Client: The target is a leucine-rich repeat protein from Bacteroides acidifaciens, possibly just one domain of it: MPLGIFQQCQNLTTVTLGSDCESLSDYCFDGCPLQHIYVKAVIPPVCQSNTFSGTENIFADCMLHVPVESLPIYRNHPTWKQFQHIKMSEATGI

The starting binder is a nanobody: QVQLVETGGGLVQPGGSLRLSCTASGFTVGSKPMTWYRQAPGKQRELVAVIRPRGDPTDYTDSVRGRFTISRDNTKNMVYLQMNSLKPEDTAVYYCNVYRNNSWGQGTQVTVSS

Co-folded model of the target and the binder:
Amino acid sequence: MPLGIFQQCQNLTTVTLGSDCESLSDYCFDGCPLQHIYVKAVIPPVCQSNTFSGTENIFADCMLHVPVESLPIYRNHPTWKQFQHIKMSEATGI
Amino acid sequence: QVQLVETGGGLVQPGGSLRLSCTASGFTVGSKPMTWYRQAPGKQRELVAVIRPRGDPTDYTDSVRGRFTISRDNTKNMVYLQMNSLKPEDTAVYYCNVYRNNSWGQGTQVTVSS
């Protein structure tokens, strides 16, 4: 994700990261009141030190949805594991 | 066309070690993330380990962290999984794969039993 692509999106509560997402730039969710992140990437995107900076309480409040086969690796990932709510995506996608 | 061939599985006692090999063709190992998955009978295939191009981190599930090591040899176009301190719960068919590839090899059976 490019730096700041969602920055200051006060209406943005749900984001889907595509299966081809390999990395997330710093501040890409800055100012966004995210409640749901759907990560379609089986391999966890690489995060930067400030990927989730500028997000208020995202780790406590946001539900992270990940592919079933990668749920354990997301739960052990140094950055993604900070989300308090991680669940597998639906068995069938959209 | 991407092809992946897994070898090195076998029967081993708890606490033992195995080294799995993945021979890749149709792409260059080192240019894309490479993975090891495992699938125990009646369970979903799970992603166990990831190695990314140079400069990017490796990742592991908690259940194998400190025991398994993913590595690659770009000159042989191969990926490895060194498995130490094996436990019965590691029993599964192991598969390697590459970023965004939906085709699977036959896998290699690892059985950890006394």

Where does it sit?

Consultant: Every structure and outcome here comes from computation, not measurement. Numbering runs sequentially along each chain, with no antibody scheme.

The binder's CDR1 and CDR2 meet target loop residues I43, P44 and V46, while CDR3 reaches the acidic D20 and E22. Its framework lies against target V42, the V68 to S70 loop, and helical residues P72, I73 and N76.

Client: Before I order the binder replacement R100V, does it hurt binding?

Consultant: Yes, predicted binding suffers badly. R100, in CDR3, rests against target D20, and with valine there is no reliable pose. A short, uncharged branch probably suits that acidic spot poorly. We keep the starting design.

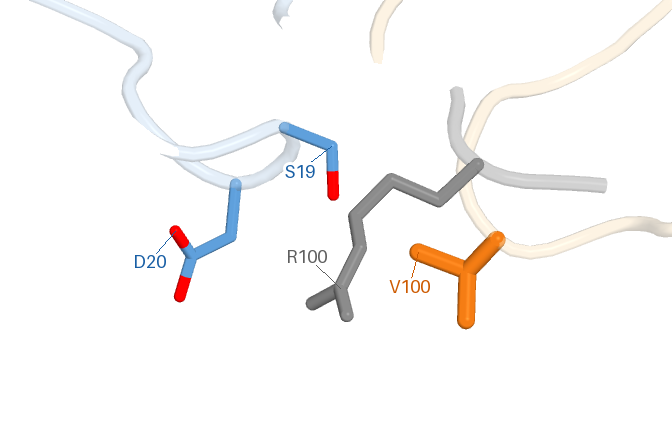
R100V laid onto the earlier pose near target S19 and D20, with the old side chain gray, the new one orange and target residues blue. Here and below, any dashes link polar atoms that lie close in one sampled model; the discussion ignores those that don't recur across predictions.

Client: Would D59L strengthen the grip?

Consultant: No, the modelled grip is far weaker. D59, in CDR2, lies against target I73. Leucine might seem a natural partner for isoleucine, yet no convincing complex forms, so D59 stays.

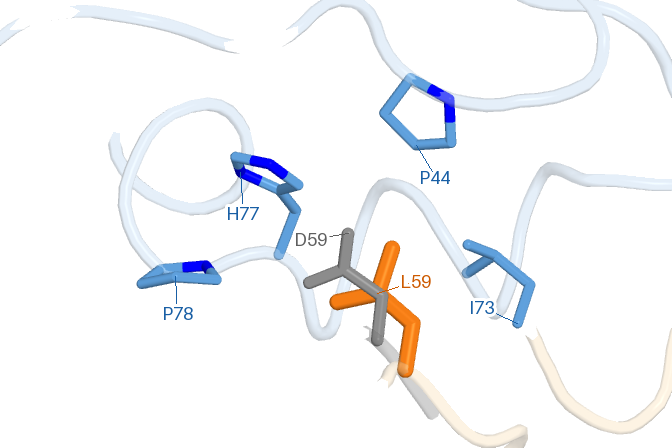
D59L with target P44, I73, H77 and P78.

Client: Does M34S leave binding increased, decreased or unchanged?

Consultant: Greatly increased, by prediction. Neither methionine nor serine at this CDR1 position touches the target consistently, but other contacts shift. Binder K32 gains a salt bridge to target E22, binder Y99 hydrogen-bonds to E22 too, and binder P33 settles against target I43. Binder R65 loses its hydrogen bond to target N76.

Position 34 usually faces a nanobody's core, so a smaller residue may let CDR1 reseat itself. This becomes the best design so far, and we build on it.

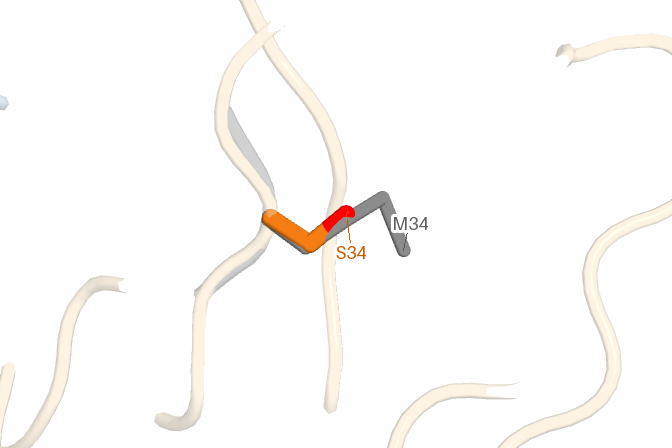
M34S, with no target residue close enough to be drawn.

Client: Is R52Y going to cost us binding?

Consultant: Yes, heavily, the prediction says. R52, in CDR2, hydrogen-bonds to the backbone of target P44 and leans on V46. Tyrosine leaves the placement uncertain, perhaps because a rigid ring cannot reproduce arginine's flexible reach. We keep R52.

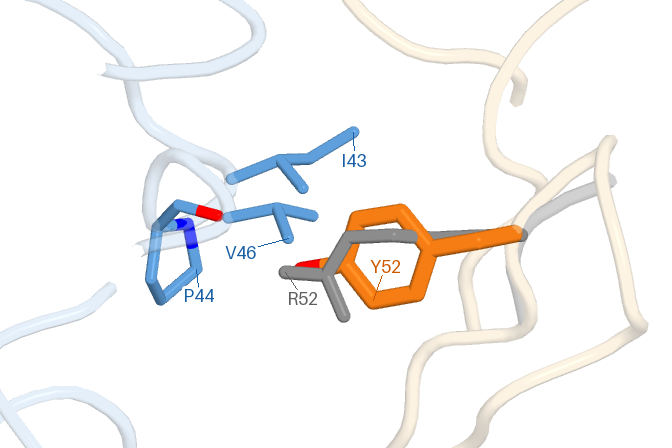
R52Y laid onto the earlier pose near target I43, P44 and V46.

Client: Would R100T tighten the hold?

Consultant: No, the expected hold is much looser. Arginine touches target D20, whereas threonine finds no lasting partner. Binder Y99 gains contact with D20 and a hydrogen bond to the target's S19 backbone, but loses its bond to E22. Binder L47 also picks up target I43. These gains apparently cannot replace the long, positive side chain, so R100 stays.

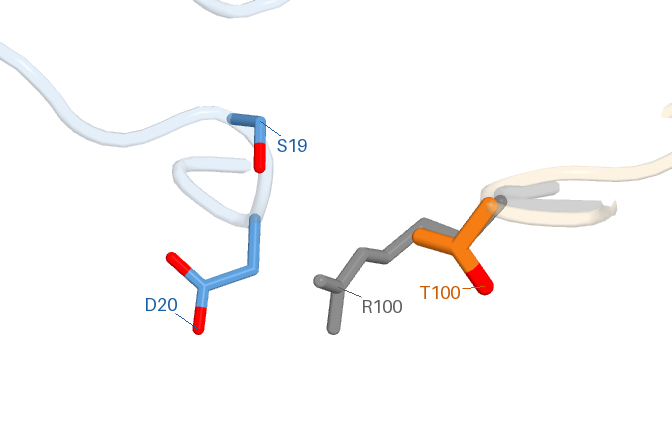
R100T with target S19 and D20.

Client: How would you classify the effect of D59N?

Consultant: Predicted binding is decreased. Asparagine lies against target I73 just as aspartate does, so the contacts don't explain the drop. Their shapes are nearly identical, which suggests the negative charge matters. We keep aspartate.

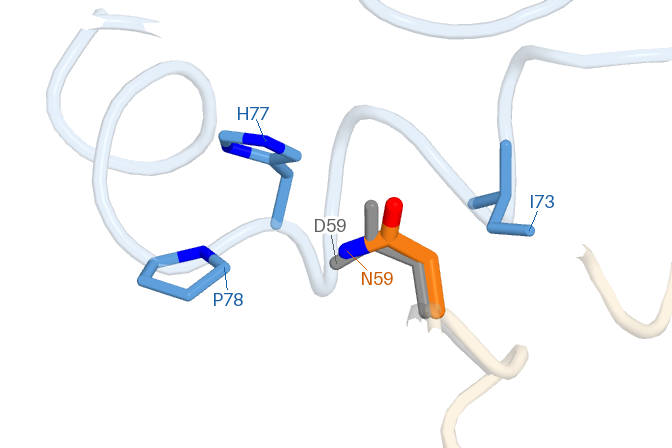
D59N with target I73, H77 and P78.

Client: Before D59T goes on the order sheet, does it hurt?

Consultant: Yes, computed binding falls sharply. Aspartate's contact with target I73 gives way to a complex with no dependable arrangement. Threonine is small and polar, but it is uncharged and branches near the backbone, and either could matter. It is dropped.

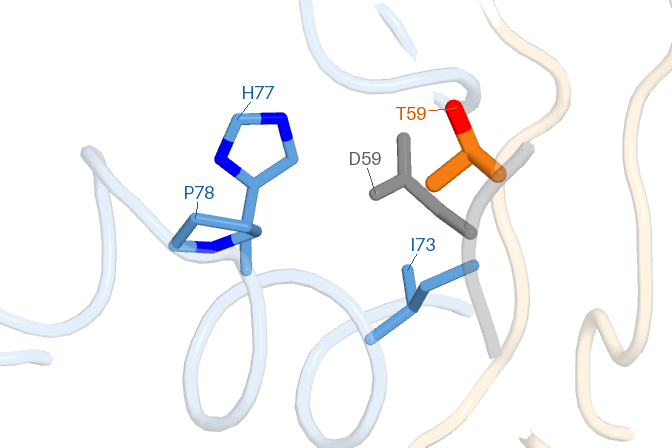
D59T with target I73, H77 and P78.

Client: Would D59L strengthen the grip now that S34 is in place?

Consultant: No, the predicted grip is far weaker than in the best design so far. Again, replacing the aspartate beside target I73 leaves no trustworthy pose. Leucine fares poorly in both backgrounds and is set aside.

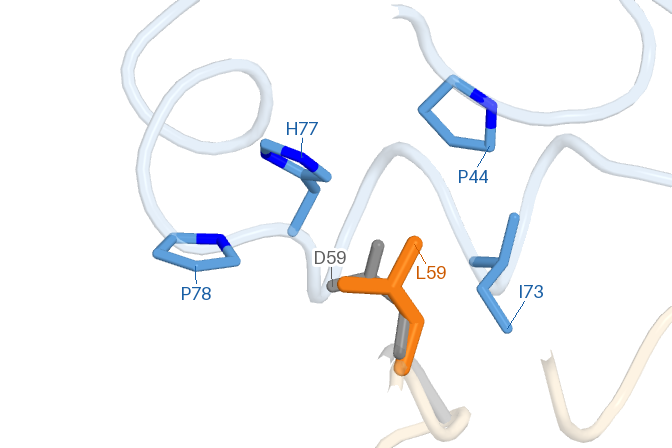
D59L in the S34 background, with target P44, I73, H77 and P78.

Client: Is binding up, down or unchanged with P57Y?

Consultant: Far down, in the model. P57, in CDR2, sits against target V46, and with tyrosine the binder finds no clear position. Proline offers a compact nonpolar surface and restrains the backbone, and tyrosine probably supplies neither in the same way. P57 stays.

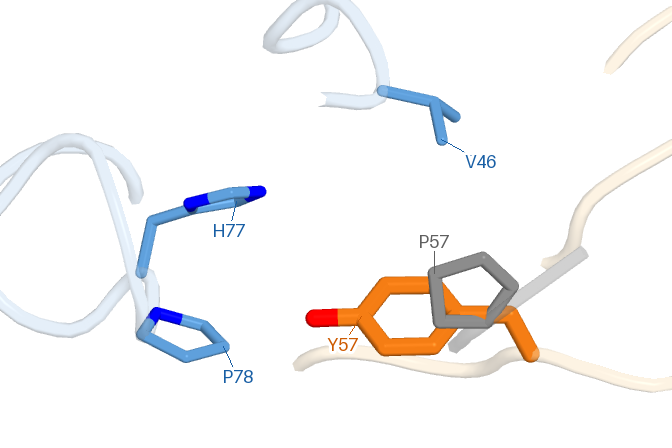
P57Y laid onto the earlier pose near target V46, H77 and P78.

Client: If I order R100Y, does binding suffer?

Consultant: Yes, it is expected to suffer greatly. Tyrosine preserves the contact with target D20, and binder R65 regains its hydrogen bond to target N76, so the contacts alone don't account for it. Valine, threonine and tyrosine all lack a positive charge, which I infer is valuable beside D20. We retain arginine.

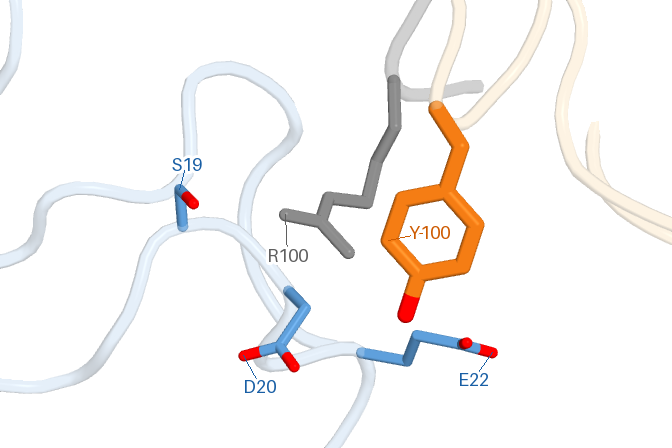
R100Y with target S19, D20 and E22.

Client: Would Y99I give a firmer grip?

Consultant: No, a far weaker one is predicted. Y99, in CDR3, lies against target E22 and hydrogen-bonds to both E22 and the D20 backbone. Isoleucine has neither the ring nor the hydroxyl, plausibly why no settled pose emerges. Y99 remains.

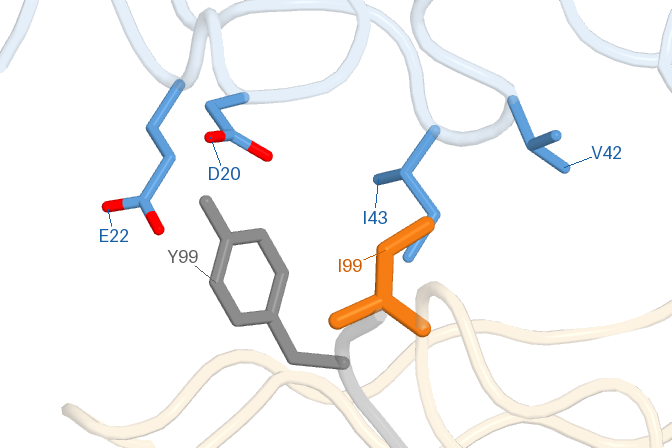
Y99I with target D20, E22, V42 and I43.

Client: Which way does P57G move binding?

Consultant: Steeply downward, as computed. Proline covers target V46, while glycine has no side chain to offer, and the docking becomes uncertain. With both a larger and a smaller residue doing badly, proline's shape or stiffness seems important. We keep it.

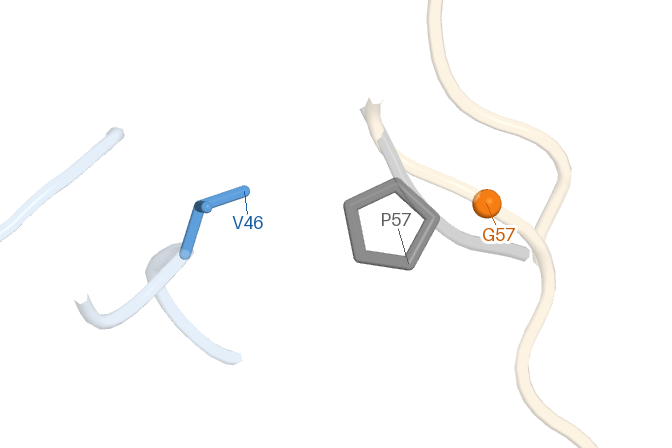
P57G with target V46.

Client: Does D59E do any harm?

Consultant: Yes, modelled binding is much worse. Glutamate keeps the charge but adds a carbon, and where aspartate meets target I73, it yields no credible pose. Charge alone seems insufficient. Asparagine, the closest in shape, loses least, so I infer that this position favors aspartate's geometry and charge together. D59 stays.

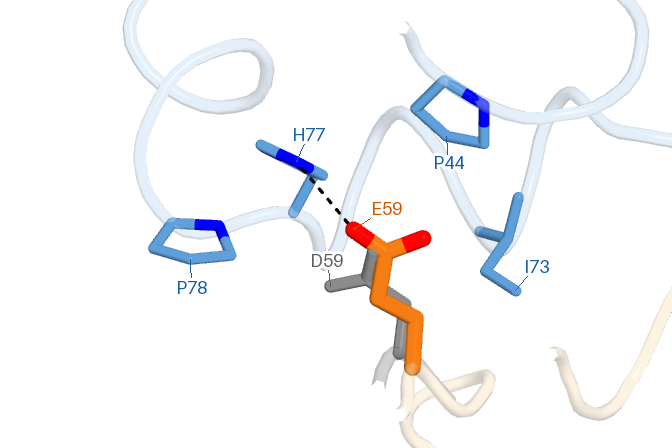
D59E with target P44, I73, H77 and P78.

Client: Would R52H strengthen the hold?

Consultant: No, it greatly weakens the predicted hold. Arginine reaches the target's P44 backbone and V46, but histidine gives no well-defined complex. Like tyrosine, it can donate a hydrogen bond, yet probably lacks the necessary reach or charge. R52 is retained.

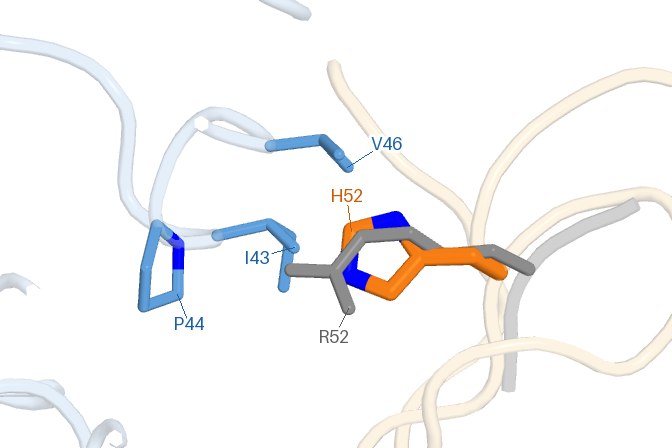
R52H with target I43, P44 and V46.

Client: Classify T35M for me: increased, decreased or unchanged?

Consultant: Strongly decreased, by prediction. T35, in CDR1, nestles against target I43, and methionine leaves the binding mode unresolved. Binder V50 and P33 also touch I43, so there may be no room for a longer chain. We keep threonine.

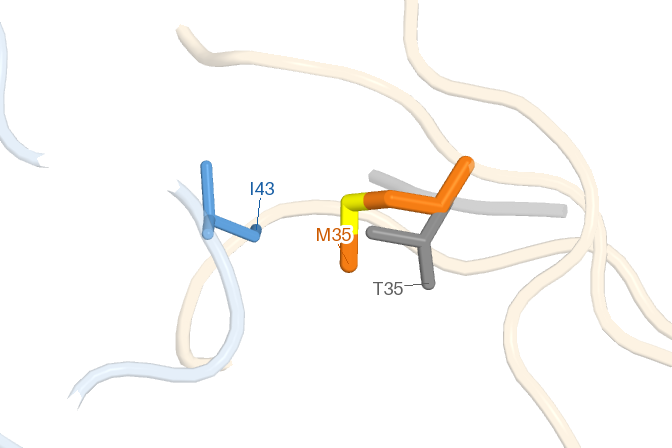
T35M with target I43.

Client: Before I order P33A, does it hurt binding?

Consultant: No, it is actually predicted to help. Proline at this CDR1 position presses on target I43, while alanine only grazes it. Binder R100 gains a hydrogen bond to target S19, and binder Y99 loses its bond to target E22.

Removing the ring may let the loops settle differently, though the contacts don't establish the cause. With S34 and A33, this is now the best design so far.

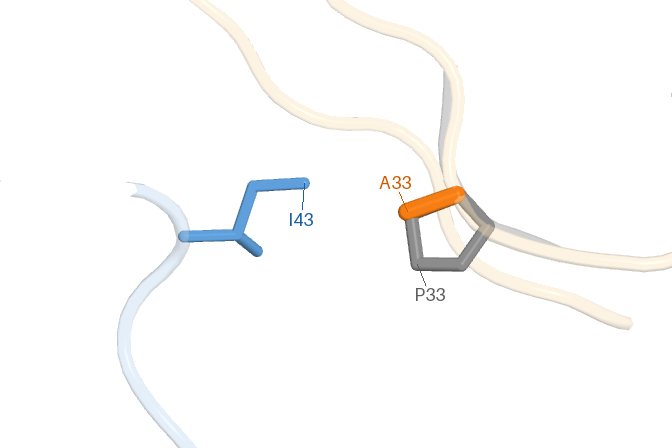
P33A with target I43.

Client: Would Y99F improve the grip on that design?

Consultant: No, the computed grip weakens. Phenylalanine lies against target D20 and E22, but tyrosine's hydrogen bond to the D20 backbone is gone, as is binder R100's bond to target S19. Unlike isoleucine, it still gives a defined pose, suggesting that the ring helps seat CDR3 and the hydroxyl adds anchoring. We keep tyrosine.

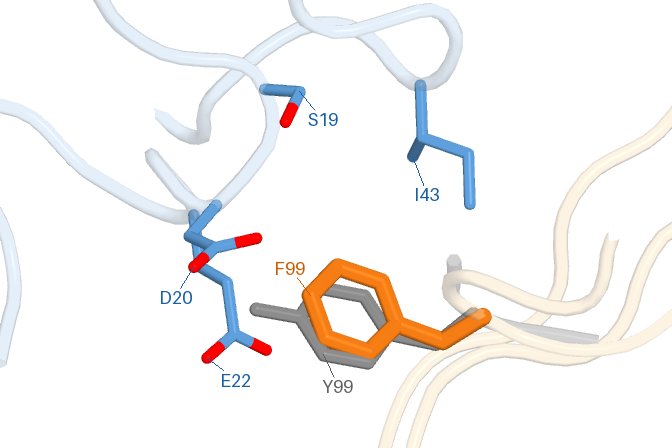
Y99F with target S19, D20, E22 and I43.

Client: Which design comes out best overall?

Consultant: The one with M34S and P33A, which has a confidently modelled interface and is predicted to bind far better than the start: QVQLVETGGGLVQPGGSLRLSCTASGFTVGSKASTWYRQAPGKQRELVAVIRPRGDPTDYTDSVRGRFTISRDNTKNMVYLQMNSLKPEDTAVYYCNVYRNNSWGQGTQVTVSS

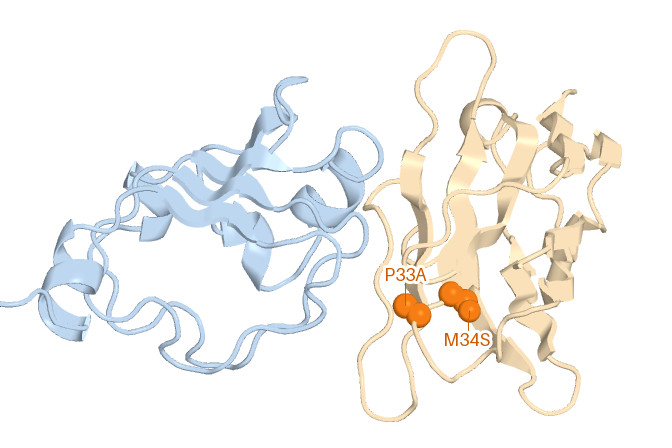
The final complex, with the target pale blue, the binder pale orange and the side chains that differ from the start as orange spheres.

Client: So what does this target want from a binder?

Consultant: At the target's S19, D20 and E22, the predictions favor positive charges and hydrogen-bond donors: binder K32, Y99 and R100. Around target I43, P44 and V46, they favor compact T35 and P57, with the long R52 reaching the backbone. Beside target I73, they prefer aspartate at binder 59 to every alternative tried.

Binder V50 also covers target I43, while framework residues Y37, Q44, E46, L47 and Y60 to D62 cover target V42 and much of the stretch from V68 to N76. None of those was varied, so their preferences remain open.

The predicted gains come from smaller residues at binder 33 and 34, which themselves make little or no target contact. Avoid uncharged replacements at 100, rings at 52, extra length at 35, and giving up P57, D59 or Y99, even for a close chemical relative.